# Mutating a minibinder against Hat/HatR

The target is the high-affinity carbon uptake protein Hat/HatR from Oscillatoriophycideae.

Target sequence: MARYALVIGINHYDNPNFLPSLSKPAQDAEAVAQFLENTGTFANVERLPNRWIAAEKRYEVVPGQVTGNEVLQALQQILSGEQTRNQEVLIYFSGHGFRVINRIGDGEAYLATSDSQPDGKNAISLDRELNPLLLRSSLSNLVVGLKRQIKIKSSIIVKE

Starting binder sequence: MILKIILKFIQLAFWLNDNRGMIVKQIIVDTYKDDDGKTIINVSQTYIDKDGNKKIEEYTFKE

Folding the sequences together gives this model.
Amino acid sequence: MARYALVIGINHYDNPNFLPSLSKPAQDAEAVAQFLENTGTFANVERLPNRWIAAEKRYEVVPGQVTGNEVLQALQQILSGEQTRNQEVLIYFSGHGFRVINRIGDGEAYLATSDSQPDGKNAISLDRELNPLLLRSSLSNLVVGLKRQIKIKSSIIVKE
Amino acid sequence: MILKIILKFIQLAFWLNDNRGMIVKQIIVDTYKDDDGKTIINVSQTYIDKDGNKKIEEYTFKE
Repeated sequence: MARYALVIGINHYDNPNFLPSLSKPAQDAEAVAQFLENTGTFANVERLPNRWIAAEKRYEVVPGQVTGNEVLQALQQILSGEQTRNQEVLIYFSGHGFRVINRIGDGEAYLATSDSQPDGKNAISLDRELNPLLLRSSLSNLVVGLKRQIKIKSSIIVKE
Repeated sequence: MILKIILKFIQLAFWLNDNRGMIVKQIIVDTYKDDDGKTIINVSQTYIDKDGNKKIEEYTFKE
């Protein structure tokens, strides 16, 4: 069996009044990616966002915009791909999270991306998107989340 | 220190999965400052134990 990883670190957020930009997620995500590669047990460690760094002769996680569609597409590729079927998958995310409360008081948790809106548009729903992908995918998944500034404001739509 | 803690828990998760019949599913690391300005690091680990029961363990570290 081989291990596969998707490592995500998001510094930039399009609307700073909703979610302030962060300084550490991309740097921390790159350190995690290098740690995983150094174990020698990963067939692939995909980075998001990424850039080829000629001096290091590798891709690295760098500060940049990462949209909800880009994150969802990457999740679908690693969790629904034939190469990752019945393999161990690690997903690392560093960035903001937030919750949206519906009209009947149910909260929905999201991972924020650069273009996320307070109502959950362009974010990754844990219950409606990430968890279903995990259930339909490989048998061995580990999700690691680093949430910075965990007291970030609630959705402006419904108070938590 | 926060990154070292994250990497230690990832490494431990692999070891537990490989050696103890446990499945670590989630590691959440939260940070904040206390009244004295020191960093508090909370780690919440969710796993399936060897008997199939879901457990959540929390750890707190002070910088």

All structures and binding changes here are computed, reflecting how a structure prediction rates each variant's interface, and none is measured.

## Round 1: Gln11Arg + Val29Phe

What do larger side chains in the binder's helix and first strand do?

Result: Predicted binding is improved, and this variant becomes the reference. Arg11 rests against target Phe35, which Gln11 only grazed. Phe29 keeps valine's backbone hydrogen bonds to target Gly145 and Lys147 and its contact with Leu146, and also reaches Val144. Either mutation may help by covering more nonpolar surface.

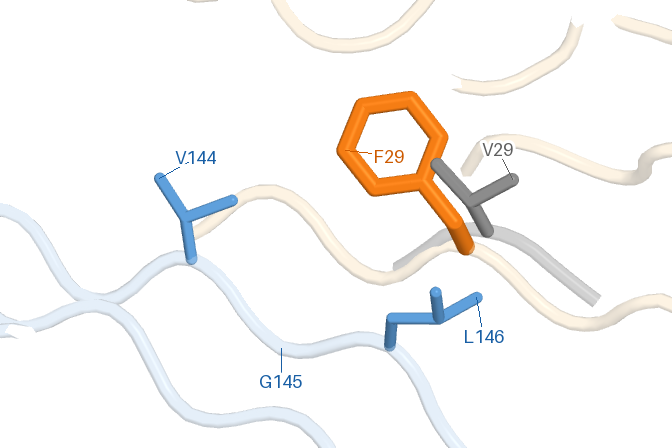
Val29Phe beside target Val144, Gly145 and Leu146, with the old side chain gray, the new one orange and target residues blue. These views use one predicted model apiece and draw its polar contacts as dashes; only those that persist from model to model count as bonds in the text.

## Round 2: Val24Leu + Gln26Arg + Asp30Glu

How does the binder's first strand take three longer side chains?

Result: There is a large predicted loss. Glu30 gains a salt bridge to target Arg148, but Leu24 loosens valine's contact with target Leu142, and Arg26, like glutamine, hardly meets the target. Binder Lys25 loses its backbone hydrogen bond to target Val143, so weaker strand pairing may outweigh the new bridge.

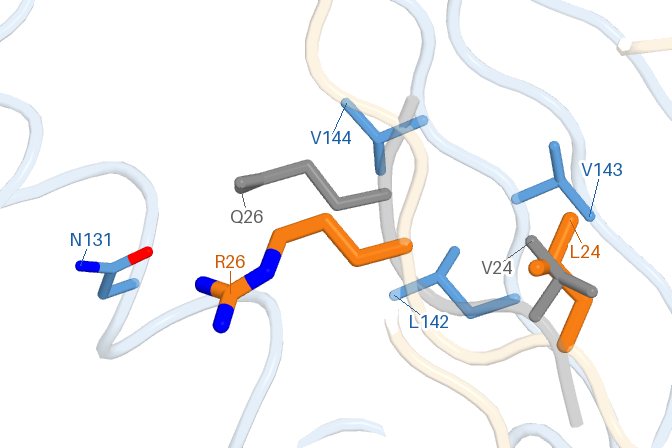
Val24Leu and Gln26Arg with target Asn131, Leu142, Val143 and Val144.

## Round 3: Leu3Phe + Phe29Val

What if the binder gains a ring in its helix and loses one from its strand?

Result: Predicted binding is sharply reduced. Phe3 adds target Val32 to leucine's contact with Ala31, while binder Leu7 loses Val32, perhaps crowded out. Val29 keeps the backbone bonds but no longer reaches target Val144. Either change could be responsible.

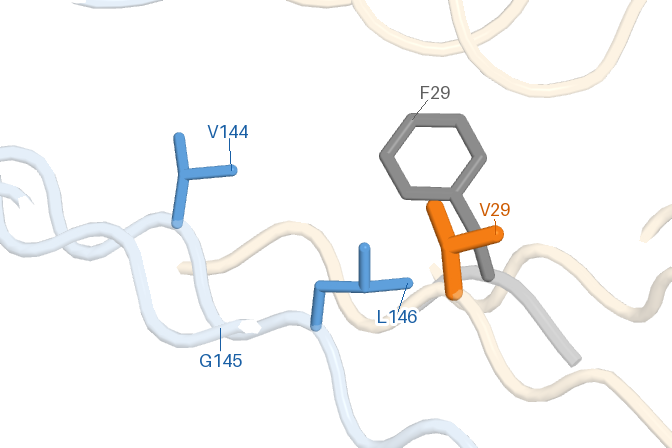
Phe29Val with target Val144, Gly145 and Leu146.

## Round 4: Arg11Ile + Ala13Gln + Phe29Thr

How do two helix mutations combine with a small polar strand residue?

Result: The predicted loss is large. Ile11 still meets target Phe35, but Gln13 gives up alanine's faint contact with target Leu142, and Thr29 loses target Val144. The binder shifts, and its Leu3 leaves target Ala31. Threonine probably covers the nonpolar strand less well than phenylalanine.

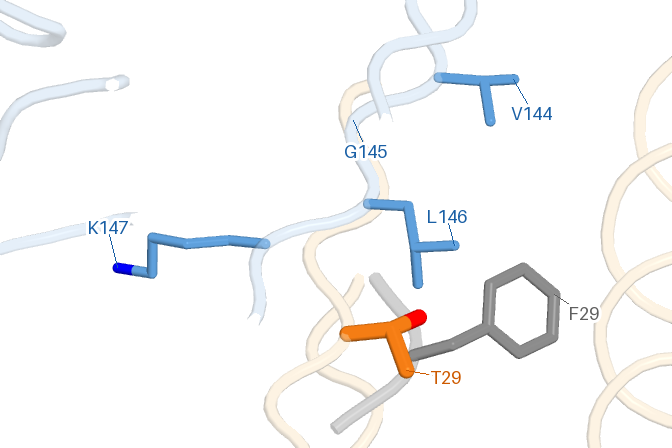
Phe29Thr with target Val144, Gly145, Leu146 and Lys147.

## Round 5: Ile2Leu + Leu7Ile

Does side-chain branching matter in the binder's helix?

Result: Predicted binding is essentially unchanged, and the reference stays. The binder shifts, with position 2 moving from target Leu146 to Lys147 and position 7 keeping target Phe35 but losing Val32. Some strand contacts go too, so the contacts do not explain the even outcome.

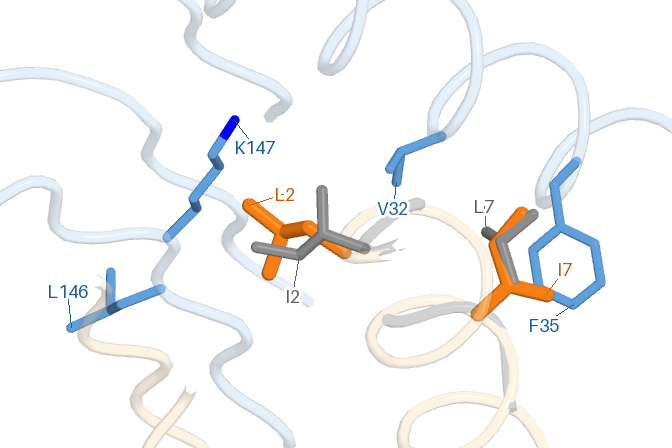
Leu7Ile and Ile2Leu with target Val32, Phe35, Leu146 and Lys147.

## Round 6: Ile2Phe + Asp18Leu

What follows from hydrophobic replacements at both ends of the binder's helix?

Result: Predicted binding is reduced. Phe2 only brushes target Asp28, whereas Ile2 lay against target Leu146. Leu18 cannot make aspartate's salt bridge with target Arg3. Each end of the helix may have lost an anchor.

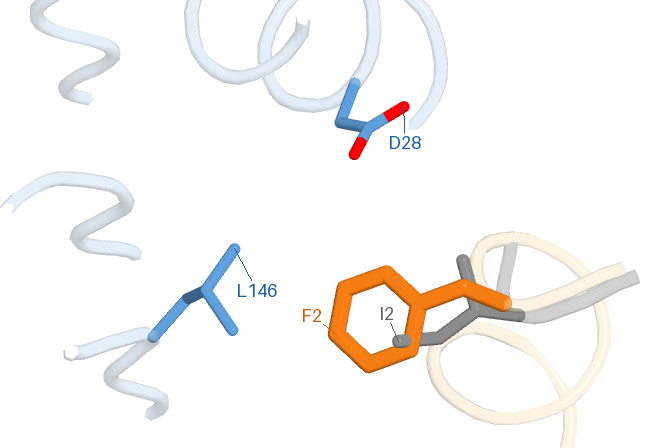
Ile2Phe with target Asp28 and Leu146.

## Round 7: Ile27Tyr + Phe29Met

Can the binder's first strand take a tyrosine and a methionine?

Result: A large predicted loss follows. In the reference, Ile27 lies against target Leu142 and Val144, and Phe29 against target Val144 and Leu146. The variant cannot be placed reliably, so its contacts are unknown, though tyrosine may be too bulky.

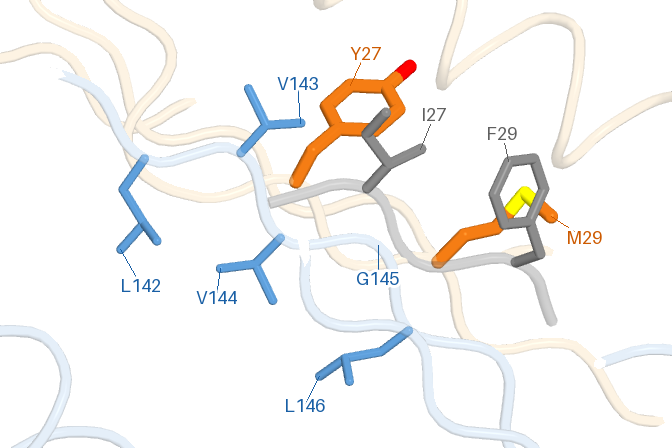
Ile27Tyr and Phe29Met with the target strand from Leu142 to Leu146.

## Round 8: Phe29Tyr + Asp30Tyr

What do adjacent tyrosines do in that strand?

Result: Predicted binding is greatly reduced, with no dependable binding arrangement. Tyr29 adds a hydroxyl where phenylalanine met nonpolar target residues, which could be costly to bury. Tyr30 replaces an aspartate that only skimmed target Lys147 and Gln149, and its effect cannot be separated.

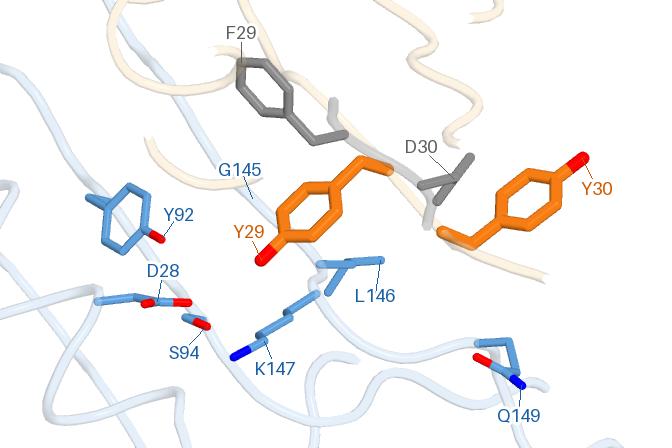
Phe29Tyr and Asp30Tyr amid target residues including Tyr92, Leu146, Lys147 and Gln149.

## Round 9: Leu7Ala + Arg11Ile

How does the binder's helix respond to shorter side chains?

Result: This is a predicted loss. Both new residues still touch target Phe35, but Ala7 no longer reaches target Val32. Ile7 lost that contact without penalty in round 5, so reduced nonpolar bulk or the removal of Arg11 seems a likelier cause.

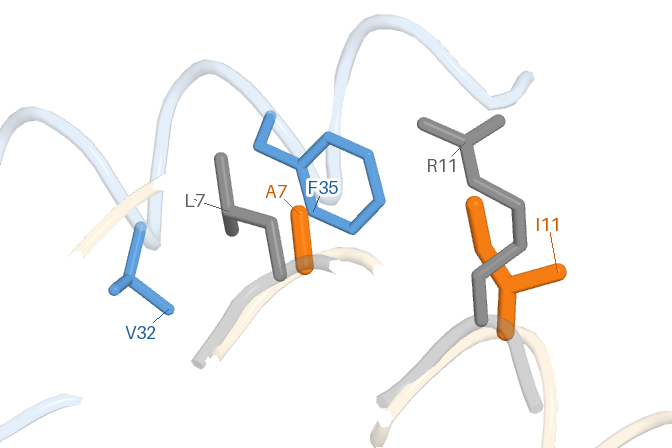
Leu7Ala and Arg11Ile with target Val32 and Phe35.

## Round 10: Thr31Asp + Gln45Met

What comes of one mutation in each of two binder strands?

Result: A predicted gain makes this the new reference. Thr31 only grazed target Leu146 and Lys147, whereas Asp31 forms a salt bridge with target Arg148. Binder Ile6 also gains contact with target Leu146. Position 45 makes no lasting target contact either way, so the charge pair is the likelier contributor.

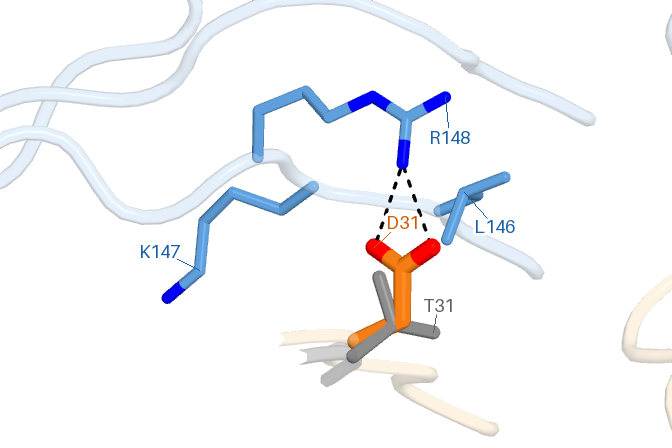
Thr31Asp with target Leu146, Lys147 and Arg148.

## Round 11: Ile10Trp + Ile27His

Can rings replace isoleucines in the binder's helix and strand?

Result: Predicted binding is much reduced, and the binder's position becomes uncertain. Both isoleucines lay against target Val144, and Ile27 against Leu142 as well. Bulky tryptophan and polar histidine may each fit this nonpolar patch poorly.

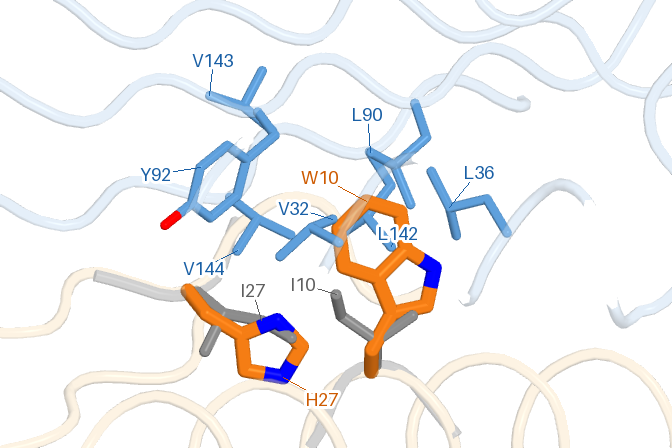
Ile10Trp and Ile27His laid onto the earlier design's pose, near target Val32, Leu36, Leu142 and Val144.

## Round 12: Leu7Glu + Lys25Leu

What if the binder's helix gains a charge and its strand loses one?

Result: Predicted binding is reduced. Glu7 keeps target Phi35's neighbourhood, touching Phe35 but losing Val32, and brings a charge to a nonpolar surface. Leu25 loses lysine's hydrogen bonds to target Asn141 and the backbones of Leu139 and Val143. The binder shifts, and either mutation could be the cause.

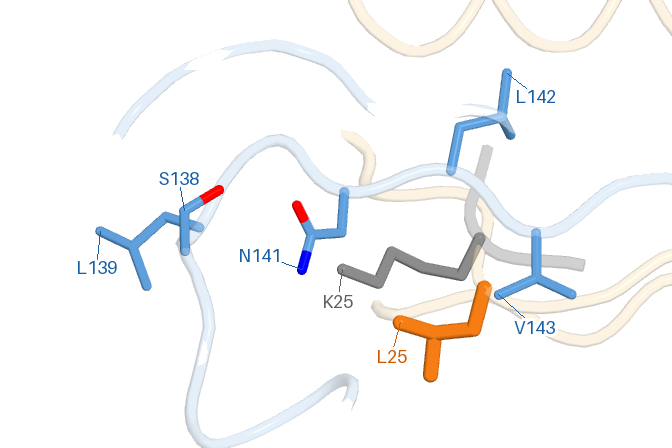
Lys25Leu with target Ser138, Leu139, Asn141, Leu142 and Val143.

## Round 13: Leu3Ile + Phe14Leu + Trp15Tyr

How do three conservative mutations in the binder's helix fare?

Result: Predicted binding is improved, and the variant becomes the reference. Ile3 adds target Asp28 to the Ala31 contact. Leu14 keeps target Arg3 and Phe42 but drops Leu90, while position 15 stays off the interface. The binder shifts, and its Ile27 now bonds to the backbone of target Val144 and Leu146 instead of Val143 and Gly145. Some nonpolar contacts go, so the gain may reflect better overall seating.

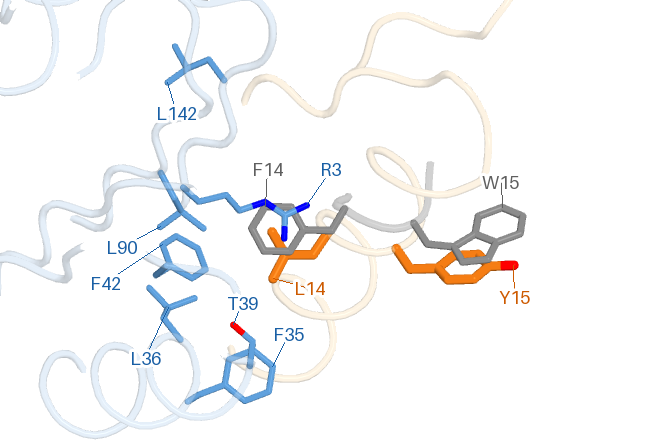
Phe14Leu and Trp15Tyr amid target residues including Arg3, Phe35, Phe42 and Leu90.

## Round 14: Ile3His + Leu7Lys + Leu14His

Can polar residues line one face of the binder's helix?

Result: The outcome is a large predicted loss. His3 hydrogen-bonds to target Asp28 but loses Ala31, and Lys7 keeps target Phe35 but loses Val32. His14 retains leucine's partners. Burying polar groups against this largely nonpolar surface probably costs more than the new bond returns.

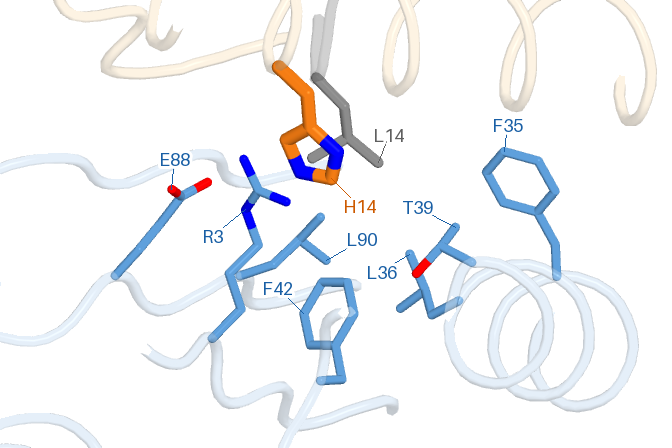
Leu14His amid target residues including Arg3, Phe35, Phe42 and Leu90.

## Round 15: Leu14Phe + Asn17Asp

What happens when phenylalanine returns to the binder's helix alongside a new acid?

Result: Predicted binding is reduced. Phe14 adds target Phe35, Leu36 and Leu90 to leucine's contacts, so touching more is no guarantee of a gain. Asn17 only grazed target Val143, while Asp17 sits near target Glu88, where repulsion may contribute.

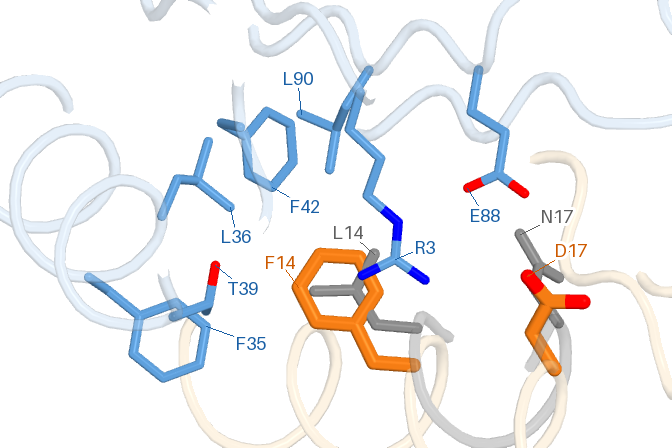
Leu14Phe and Asn17Asp amid target residues including Phe35, Leu36, Glu88 and Leu90.

## Round 16: Val24Ile + Lys25Val

Do branched residues suit the start of the binder's first strand?

Result: They bring a large predicted loss. Ile24 meets target Leu142 more firmly than valine did, but Val25 bonds to the backbone of target Val143, where lysine paired with Val144. This altered pairing may be unfavorable, though an earlier reference tolerated a bond to Val143.

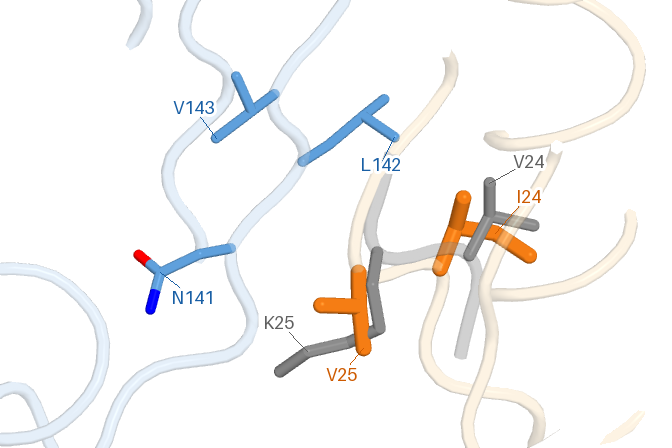
Lys25Val and Val24Ile with target Asn141, Leu142 and Val143.

## Round 17: Ile27Met + Phe29Arg

How do long, flexible side chains fare in that strand?

Result: Predicted binding is sharply reduced. Met27 loses isoleucine's backbone bonds to target Val144 and Leu146. Arg29 loses phenylalanine's bond to target Leu146 and puts a positive charge beside target Lys147. Lost pairing and repulsion probably both matter.

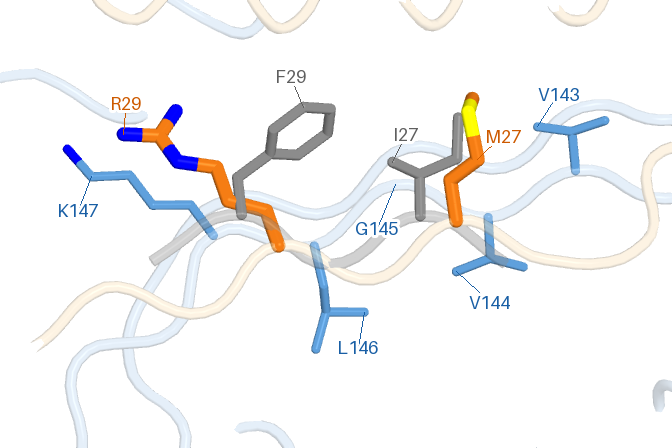
Phe29Arg and Ile27Met with the target strand from Val143 to Lys147.

## The best design

The round 13 reference is best overall, with a confidently modelled interface and a large predicted gain over the start. It carries Leu3Ile + Gln11Arg + Phe14Leu + Trp15Tyr + Val29Phe + Thr31Asp + Gln45Met.

Final binder sequence: MIIKIILKFIRLALYLNDNRGMIVKQIIFDDYKDDDGKTIINVSMTYIDKDGNKKIEEYTFKE

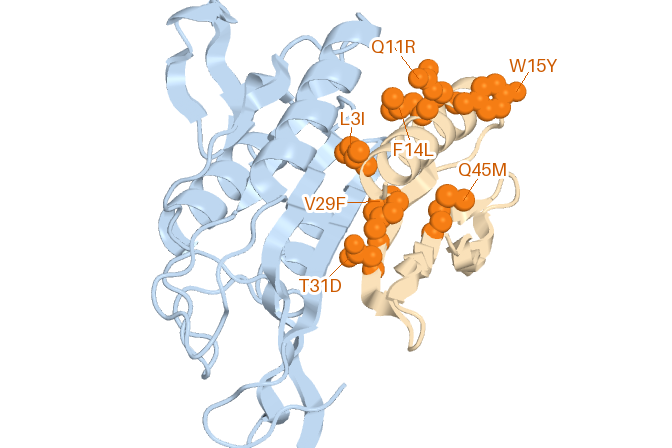
The whole final complex, with the target pale blue, the binder pale orange and side chains that differ from the start as orange spheres.

## What the predictions favor

Since mutations always came in groups, preferences at single positions are inferences. The predictions favor a binder helix with medium-sized nonpolar residues: Ile3 at target Ala31, Leu7 and Ile10 at target Val32 and Phe35, and Leu14 at target Arg3 and Phe42. Binder Arg11 also lies against target Phe35, and binder Asp18 pairs with target Arg3.

They also favor a binder strand bonded to the backbone of target Val144 and Leu146 through Lys25, Ile27 and Phe29. Every variant replacing one of these three brings a predicted loss. An acid at binder position 31 may help, although its bridge to target Arg148 is not among the final design's main contacts.

The predictions argue against polar residues on the helix's nonpolar face, rings at binder positions 10 and 27, added negative charge near target Glu88, and positive charge beside target Lys147.